# Reading a minibinder interface on a plasmid mobilization protein

The surface this binder covers is mostly helical, with greasy side chains bordered by charged and polar ones and a loop at one end. It belongs to a plasmid mobilization protein from Chamaesiphon sp., and the sequence used may be just one domain.

Target: MQEVDKRSNRVTIRLTDAERSTLRGNAEKLRLDESEYVRKMLGKGEIKQIVIPKVNQDTLQELVKLQIELNRQGINFNQLVKLLHSQQQVAPEIVSGVAALATVHKQTQVIVTTCHSQLIKLHDREN

Starting binder, 66 residues: DEEIRRRINELIAEIESLLKAPPSPEAQEAILKARLELLIIAIENGDAKAISIIVKLTREFNEKYQ

Folding the sequences together gives this model.
Amino acid sequence: MQEVDKRSNRVTIRLTDAERSTLRGNAEKLRLDESEYVRKMLGKGEIKQIVIPKVNQDTLQELVKLQIELNRQGINFNQLVKLLHSQQQVAPEIVSGVAALATVHKQTQVIVTTCHSQLIKLHDREN
Amino acid sequence: DEEIRRRINELIAEIESLLKAPPSPEAQEAILKARLELLIIAIENGDAKAISIIVKLTREFNEKYQ
């Protein structure tokens, strides 16, 4: 017999207006209700202030290496997009295809930069 | 868990296969999209080894597609 997930436990916490707004906003960005957002964070959560995971340090080192390679790649994509926009004879689907590549690449750079910055801020505050 | 590890291995294998294929805009797009998905999974799970593999695959891409 397969049971539906039983959620028989309740926890009540008091939040400031700012904390409540942040919770709601974060859940909306992910298209989750607030209970689902909290449950998802519990699955990934750790005791933040107590743990400086060595895994985070290894991840930080690799993110730096990745950032370097992505910068090299991004310069090439941006130069290519600019060149294609200056050409009158280039088919629009080629321009759109290269722009799509540049867009996916930029999304990747933002994620790496954001995660790197968050890990550095956490590390600096504890040292 | 095993499901996350399986997805990571699938994405790595996909990117490796695309890097061996003849160069094409379609292959470039597929590689970048797979790399983005792989990176998100690796960061969410703190998988530094998977990120190290992404670094290596990015270098291979850069060498192939200068």

The binder's second helix lies along target residues including L101, V104 and I111, while its third follows the stretch from D58 to F77. Each variant carries replacements in the binder and is compared with the parent, the best design so far. Every structure here, and every gain, loss or tie, is a computed estimate rather than a measurement.

## 1. What does R35->K do?

R35->K is inferior by the score. Lysine keeps the arginine's hydrogen bond to target Q73, but binder N62 switches its own bond from Q73 to the backbone of target E69. Arginine's broader head may organize this polar cluster better.

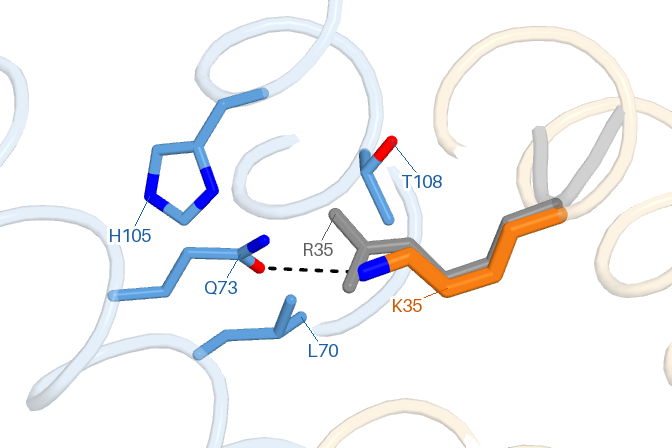
R35->K near target Q73, with the old side chain gray, the new one orange and target residues blue. In every panel, a dashed line is a polar contact in that particular model; the description keeps to bonds found in a majority of the models.

## 2. How do F61->S and N62->H fare together?

F61->S with N62->H is expected to hurt. Serine gives up the ring's contact with target F77 and only grazes Q73, while histidine touches Q73 without asparagine's hydrogen bond. Either loss could be responsible.

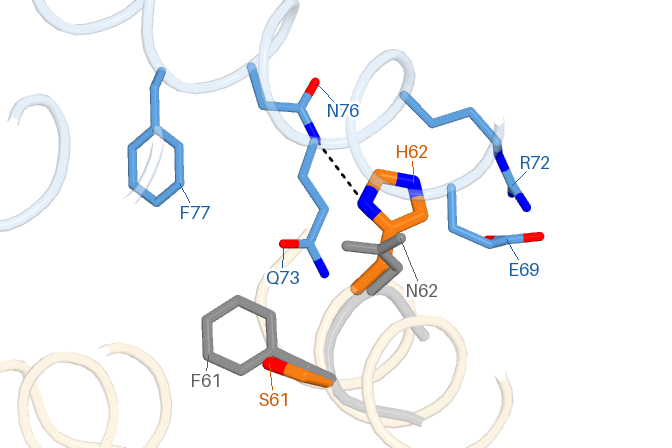
F61->S and N62->H beside target Q73 and F77.

## 3. What about I43->L with S52->A?

I43->L with S52->A is predicted to stabilize the complex, and this variant becomes the parent. In the second helix, leucine keeps isoleucine's contacts with target L63 and C115, adds the loop's V51 and P53, and forms a backbone-to-backbone hydrogen bond with target K54. Alanine, like serine, rests against target E62. The loop contacts are a plausible cause, though neither replacement is tested alone.

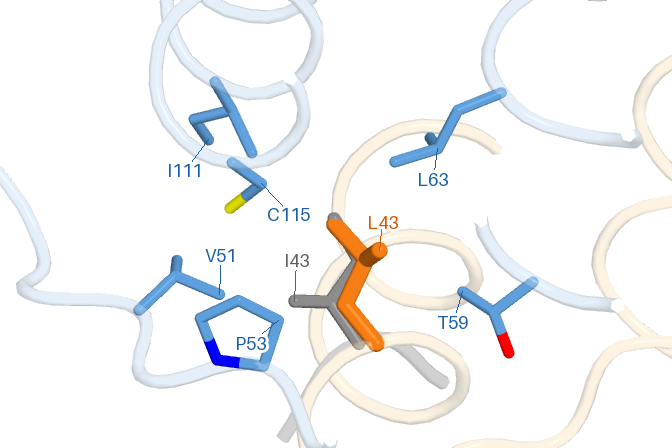
I43->L among target V51, P53, L63 and C115.

## 4. Does A48->S matter?

A48->S leaves the score about level, so the parent stays. Early in the third helix, serine keeps alanine's contact with target D58 and adds T59. This polar edge seems to accept either small residue.

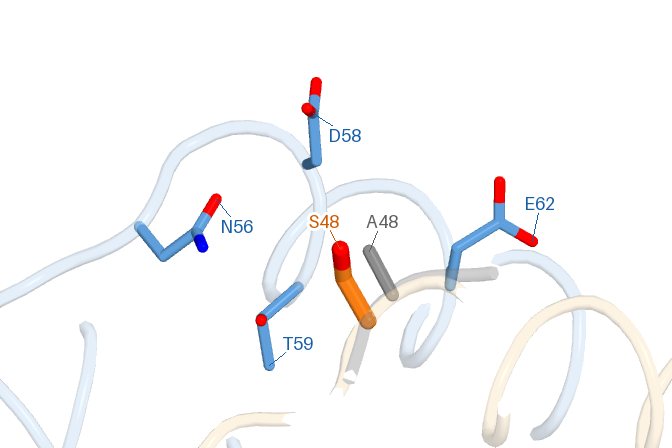
A48->S next to target D58 and T59.

## 5. What happens with G46->Q?

G46->Q is predicted to destabilize the complex greatly. The glycine, in a binder loop, hydrogen-bonds through its backbone to target N56. Glutamine loses that bond and merely brushes the area, while binder I40 and L43 lose target V51. The turn may need glycine's unusual backbone freedom.

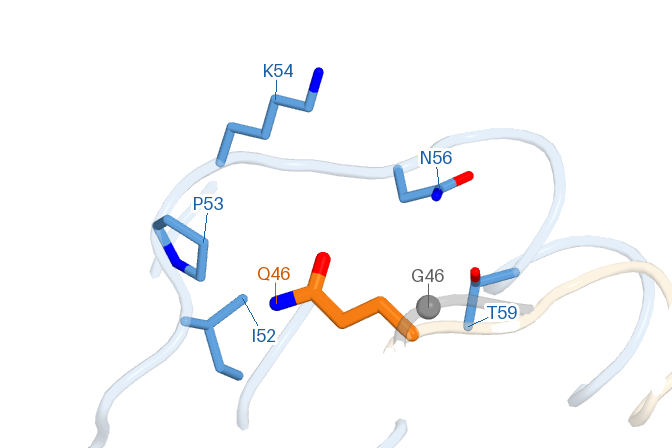
G46->Q beside target I52, K54, N56 and T59.

## 6. How does I40->V compare?

I40->V is expected to make little difference and is not kept. Isoleucine reaches target Q49, V51 and I111, whereas the shorter valine touches only V51. The lost contacts apparently contribute little.

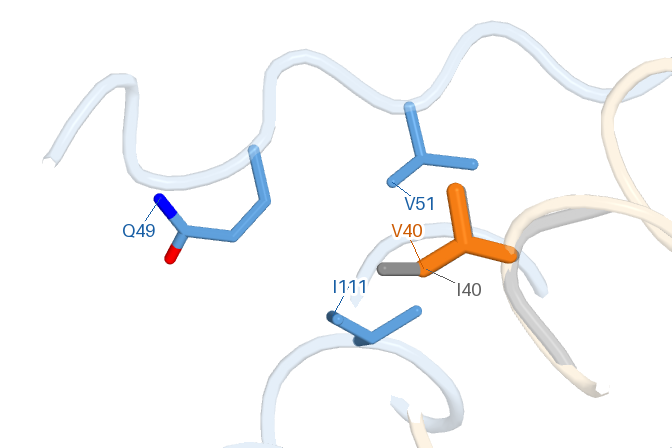
I40->V with target Q49, V51 and I111.

## 7. What comes of L43->Y?

By the score, L43->Y is inferior. Tyrosine still meets target L63 and C115, and hydrogen-bonds to Q118 and the C115 backbone. But its links to target V51, P53 and K54 disappear, as does the bond from binder G46 to target N56. The new bonds seem a poor trade for the loop.

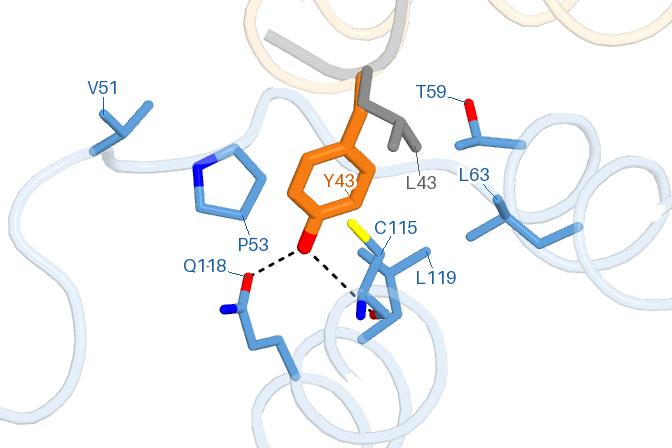
L43->Y among target V51, L63, C115 and Q118.

## 8. What is the effect of A52->D?

A52->D is expected to hurt badly, and no reliable binding arrangement emerges. Alanine sits against target E62, so aspartate would probably crowd that spot and bring like charges together.

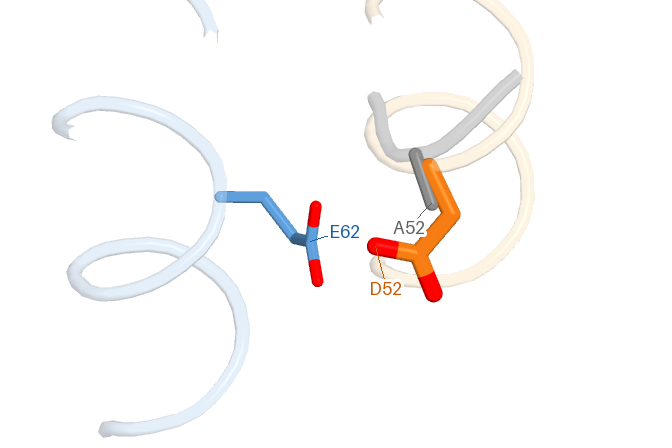
A52->D near target E62, laid onto the parent's pose.

## 9. And L43->V?

L43->V is far inferior by the score. Valine retains target V51, P53 and C115, but loses L63 and the backbone bond to target K54. It appears too short to bridge loop and helices as leucine does.

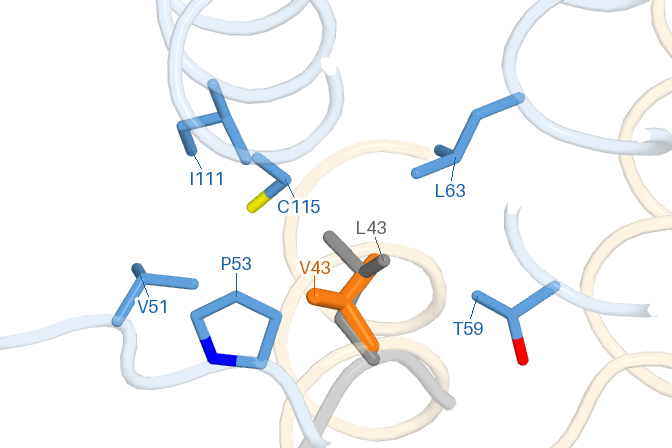
L43->V with target V51, P53, L63 and C115.

## 10. How does A52->V fare?

A large destabilization is predicted for A52->V, with no trustworthy placement of the binder. Valine is uncharged, so its bulk against target E62, or its weaker preference for helices, may be the trouble.

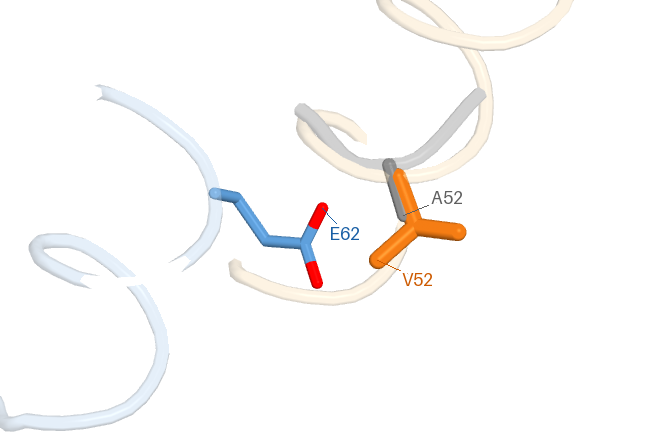
A52->V near target E62, laid onto the parent's pose.

## 11. What does R35->W do?

R35->W scores far below the parent, and its docking is uncertain. A rigid, bulky ring probably cannot reproduce the flexible arginine's hydrogen bond to target Q73.

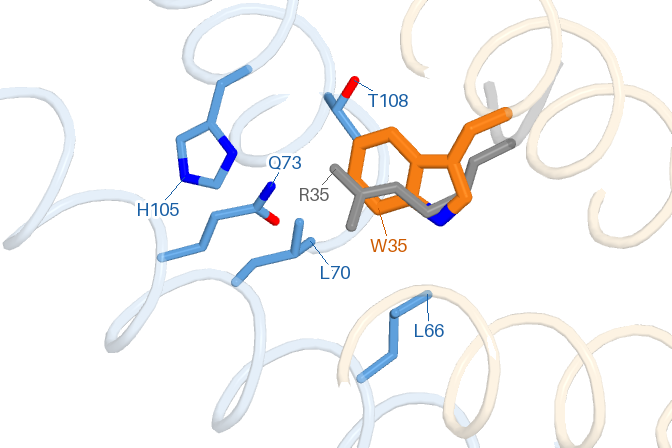
R35->W with target L66, L70, Q73 and T108.

## 12. What about R35->L with R59->F?

Together, R35->L and R59->F are expected to hurt severely, leaving no dependable model of the complex. The new side chains can form neither R35's hydrogen bond to target Q73 nor R59's salt bridge to target E69. Their separate effects are unknown.

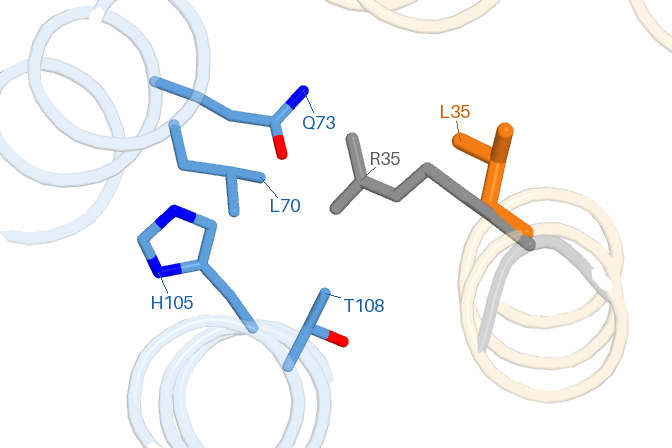
R35->L near target L70 and Q73, laid onto the parent's pose.

## 13. How do L32->A and R35->Q compare?

L32->A with R35->Q is much inferior by the score. Leucine spans target F77, L101 and V104, but alanine reaches only V104. Glutamine hardly meets target Q73, and binder N62 loses its hydrogen bond there too. Both greasy and polar contacts suffer, so the cause is unresolved.

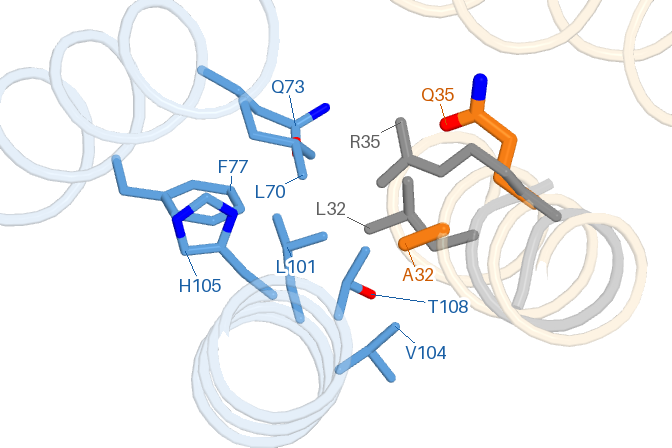
L32->A and R35->Q facing target Q73, F77, L101 and V104.

## 14. What happens with L36->K and L43->F?

L36->K with L43->F is predicted to be strongly destabilizing, and the binder finds no convincing position. Lysine brings a charge where leucine lies against target T108, possibly burying it, while phenylalanine enlarges the side chain beside target L63 and C115. Either could contribute.

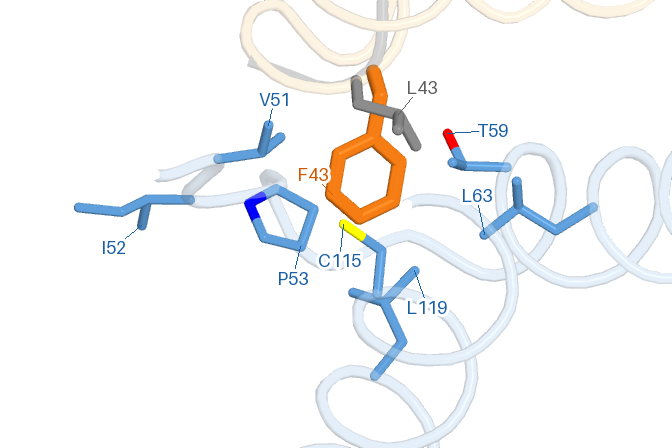
L43->F near target V51, L63 and C115, laid onto the parent's pose.

## 15. What comes of L43->Q?

L43->Q is expected to hurt a great deal. Of leucine's partners, glutamine keeps only target C115, and binder I40 and G46 also let go of the target loop. A polar amide likely suits this greasy site poorly.

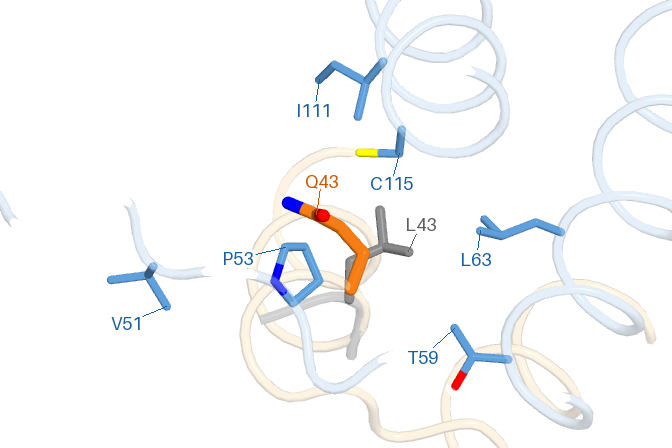
L43->Q among target V51, P53, L63 and C115.

## 16. What is the effect of P25->I?

P25->I is superior by the score and becomes the parent. Proline, at the start of the second helix, has no consistent target contact. Isoleucine reaches target I94 and G97, probably extending the hydrophobic interface over the space that glycine leaves open.

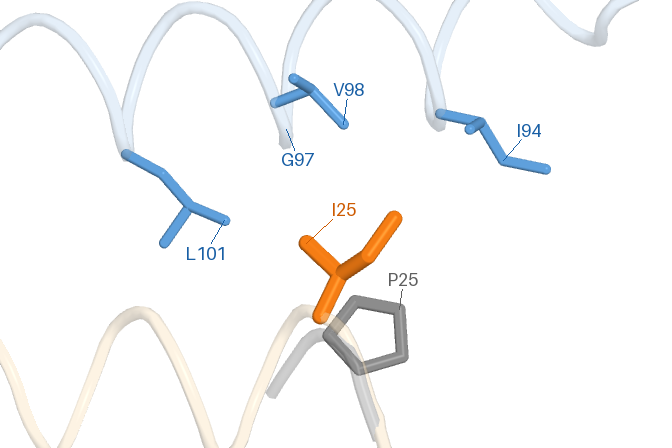
P25->I beside target I94 and G97.

## 17. Does Q28->M matter?

Q28->M is predicted to be roughly neutral, and glutamine stays. Methionine keeps the contact with target L101 and adds F77. The contacts do not explain why this greasier fit brings no gain.

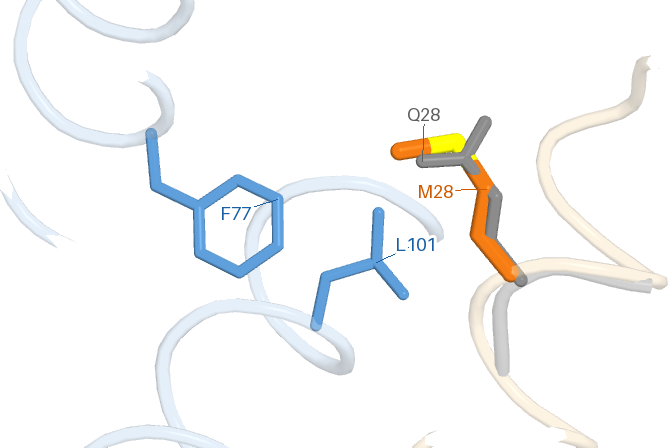
Q28->M with target F77 and L101.

## 18. How does L43->F fare alone?

On its own, L43->F is expected to hurt. The ring keeps target C115 and reaches L119, but gives up V51, L63 and the backbone bond to target K54. As with tyrosine, a larger side chain seems to come at the loop's expense.

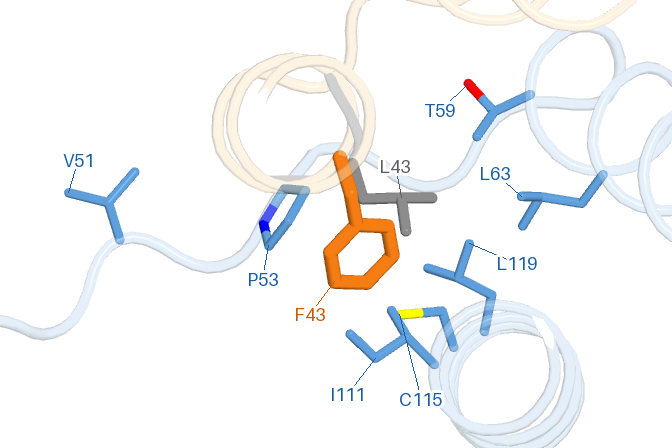
L43->F among target V51, L63, C115 and L119.

## 19. What about A52->G with I54->K?

A52->G with I54->K is far inferior by the score, with no reliable docked structure. Glycine removes the methyl facing target E62 and may loosen the helix. Lysine puts a charge where isoleucine meets target L66. The two effects cannot be separated.

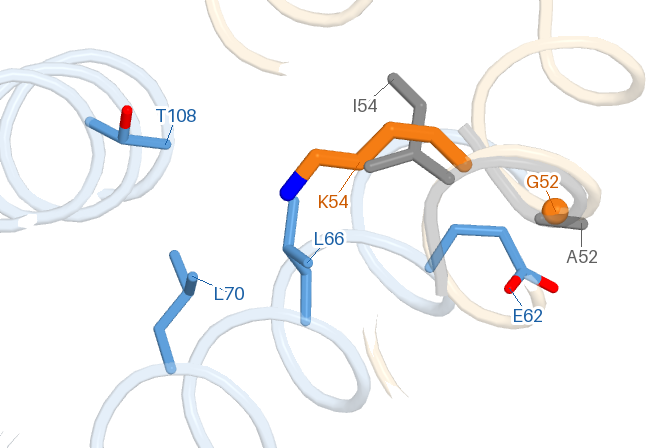
A52->G and I54->K near target E62 and L66, laid onto the parent's pose.

## What does this target want from a binder?

The best design is variant 16, which carries I43->L, S52->A and P25->I. It is far superior to the start by the score, and its interface is modelled with confidence.

Final binder: DEEIRRRINELIAEIESLLKAPPSIEAQEAILKARLELLIIALENGDAKAIAIIVKLTREFNEKYQ

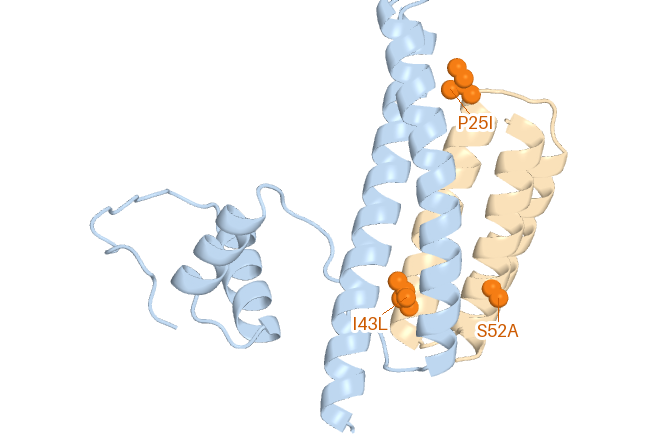
The final complex, with the target pale blue, the binder pale orange and side chains that differ from the start as orange spheres.

The predictions favor a long hydrophobic strip on the binder's second helix. Isoleucine at 25 covers target I94 and G97 at one end. At the other, leucine at 43 joins target L63 and C115 to the loop, and shorter, aromatic or polar substitutes all fare worse. Binder L32, L36, I54 and F61 supply further packing, though they are changed only in pairs.

Among polar contacts, the predictions favor arginine at 35 for target Q73. Keeping binder N62 on target Q73 and binder R59 on target E69 also looks prudent, again from paired evidence. Glycine suits binder position 46, and alanine suits 52.

Positions 28, 40 and 48 tolerate the modest replacements tried. The changes to avoid, by these predictions, are bulk or negative charge facing target E62, and any that give up the hydrogen bonds to target K54, N56 or Q73.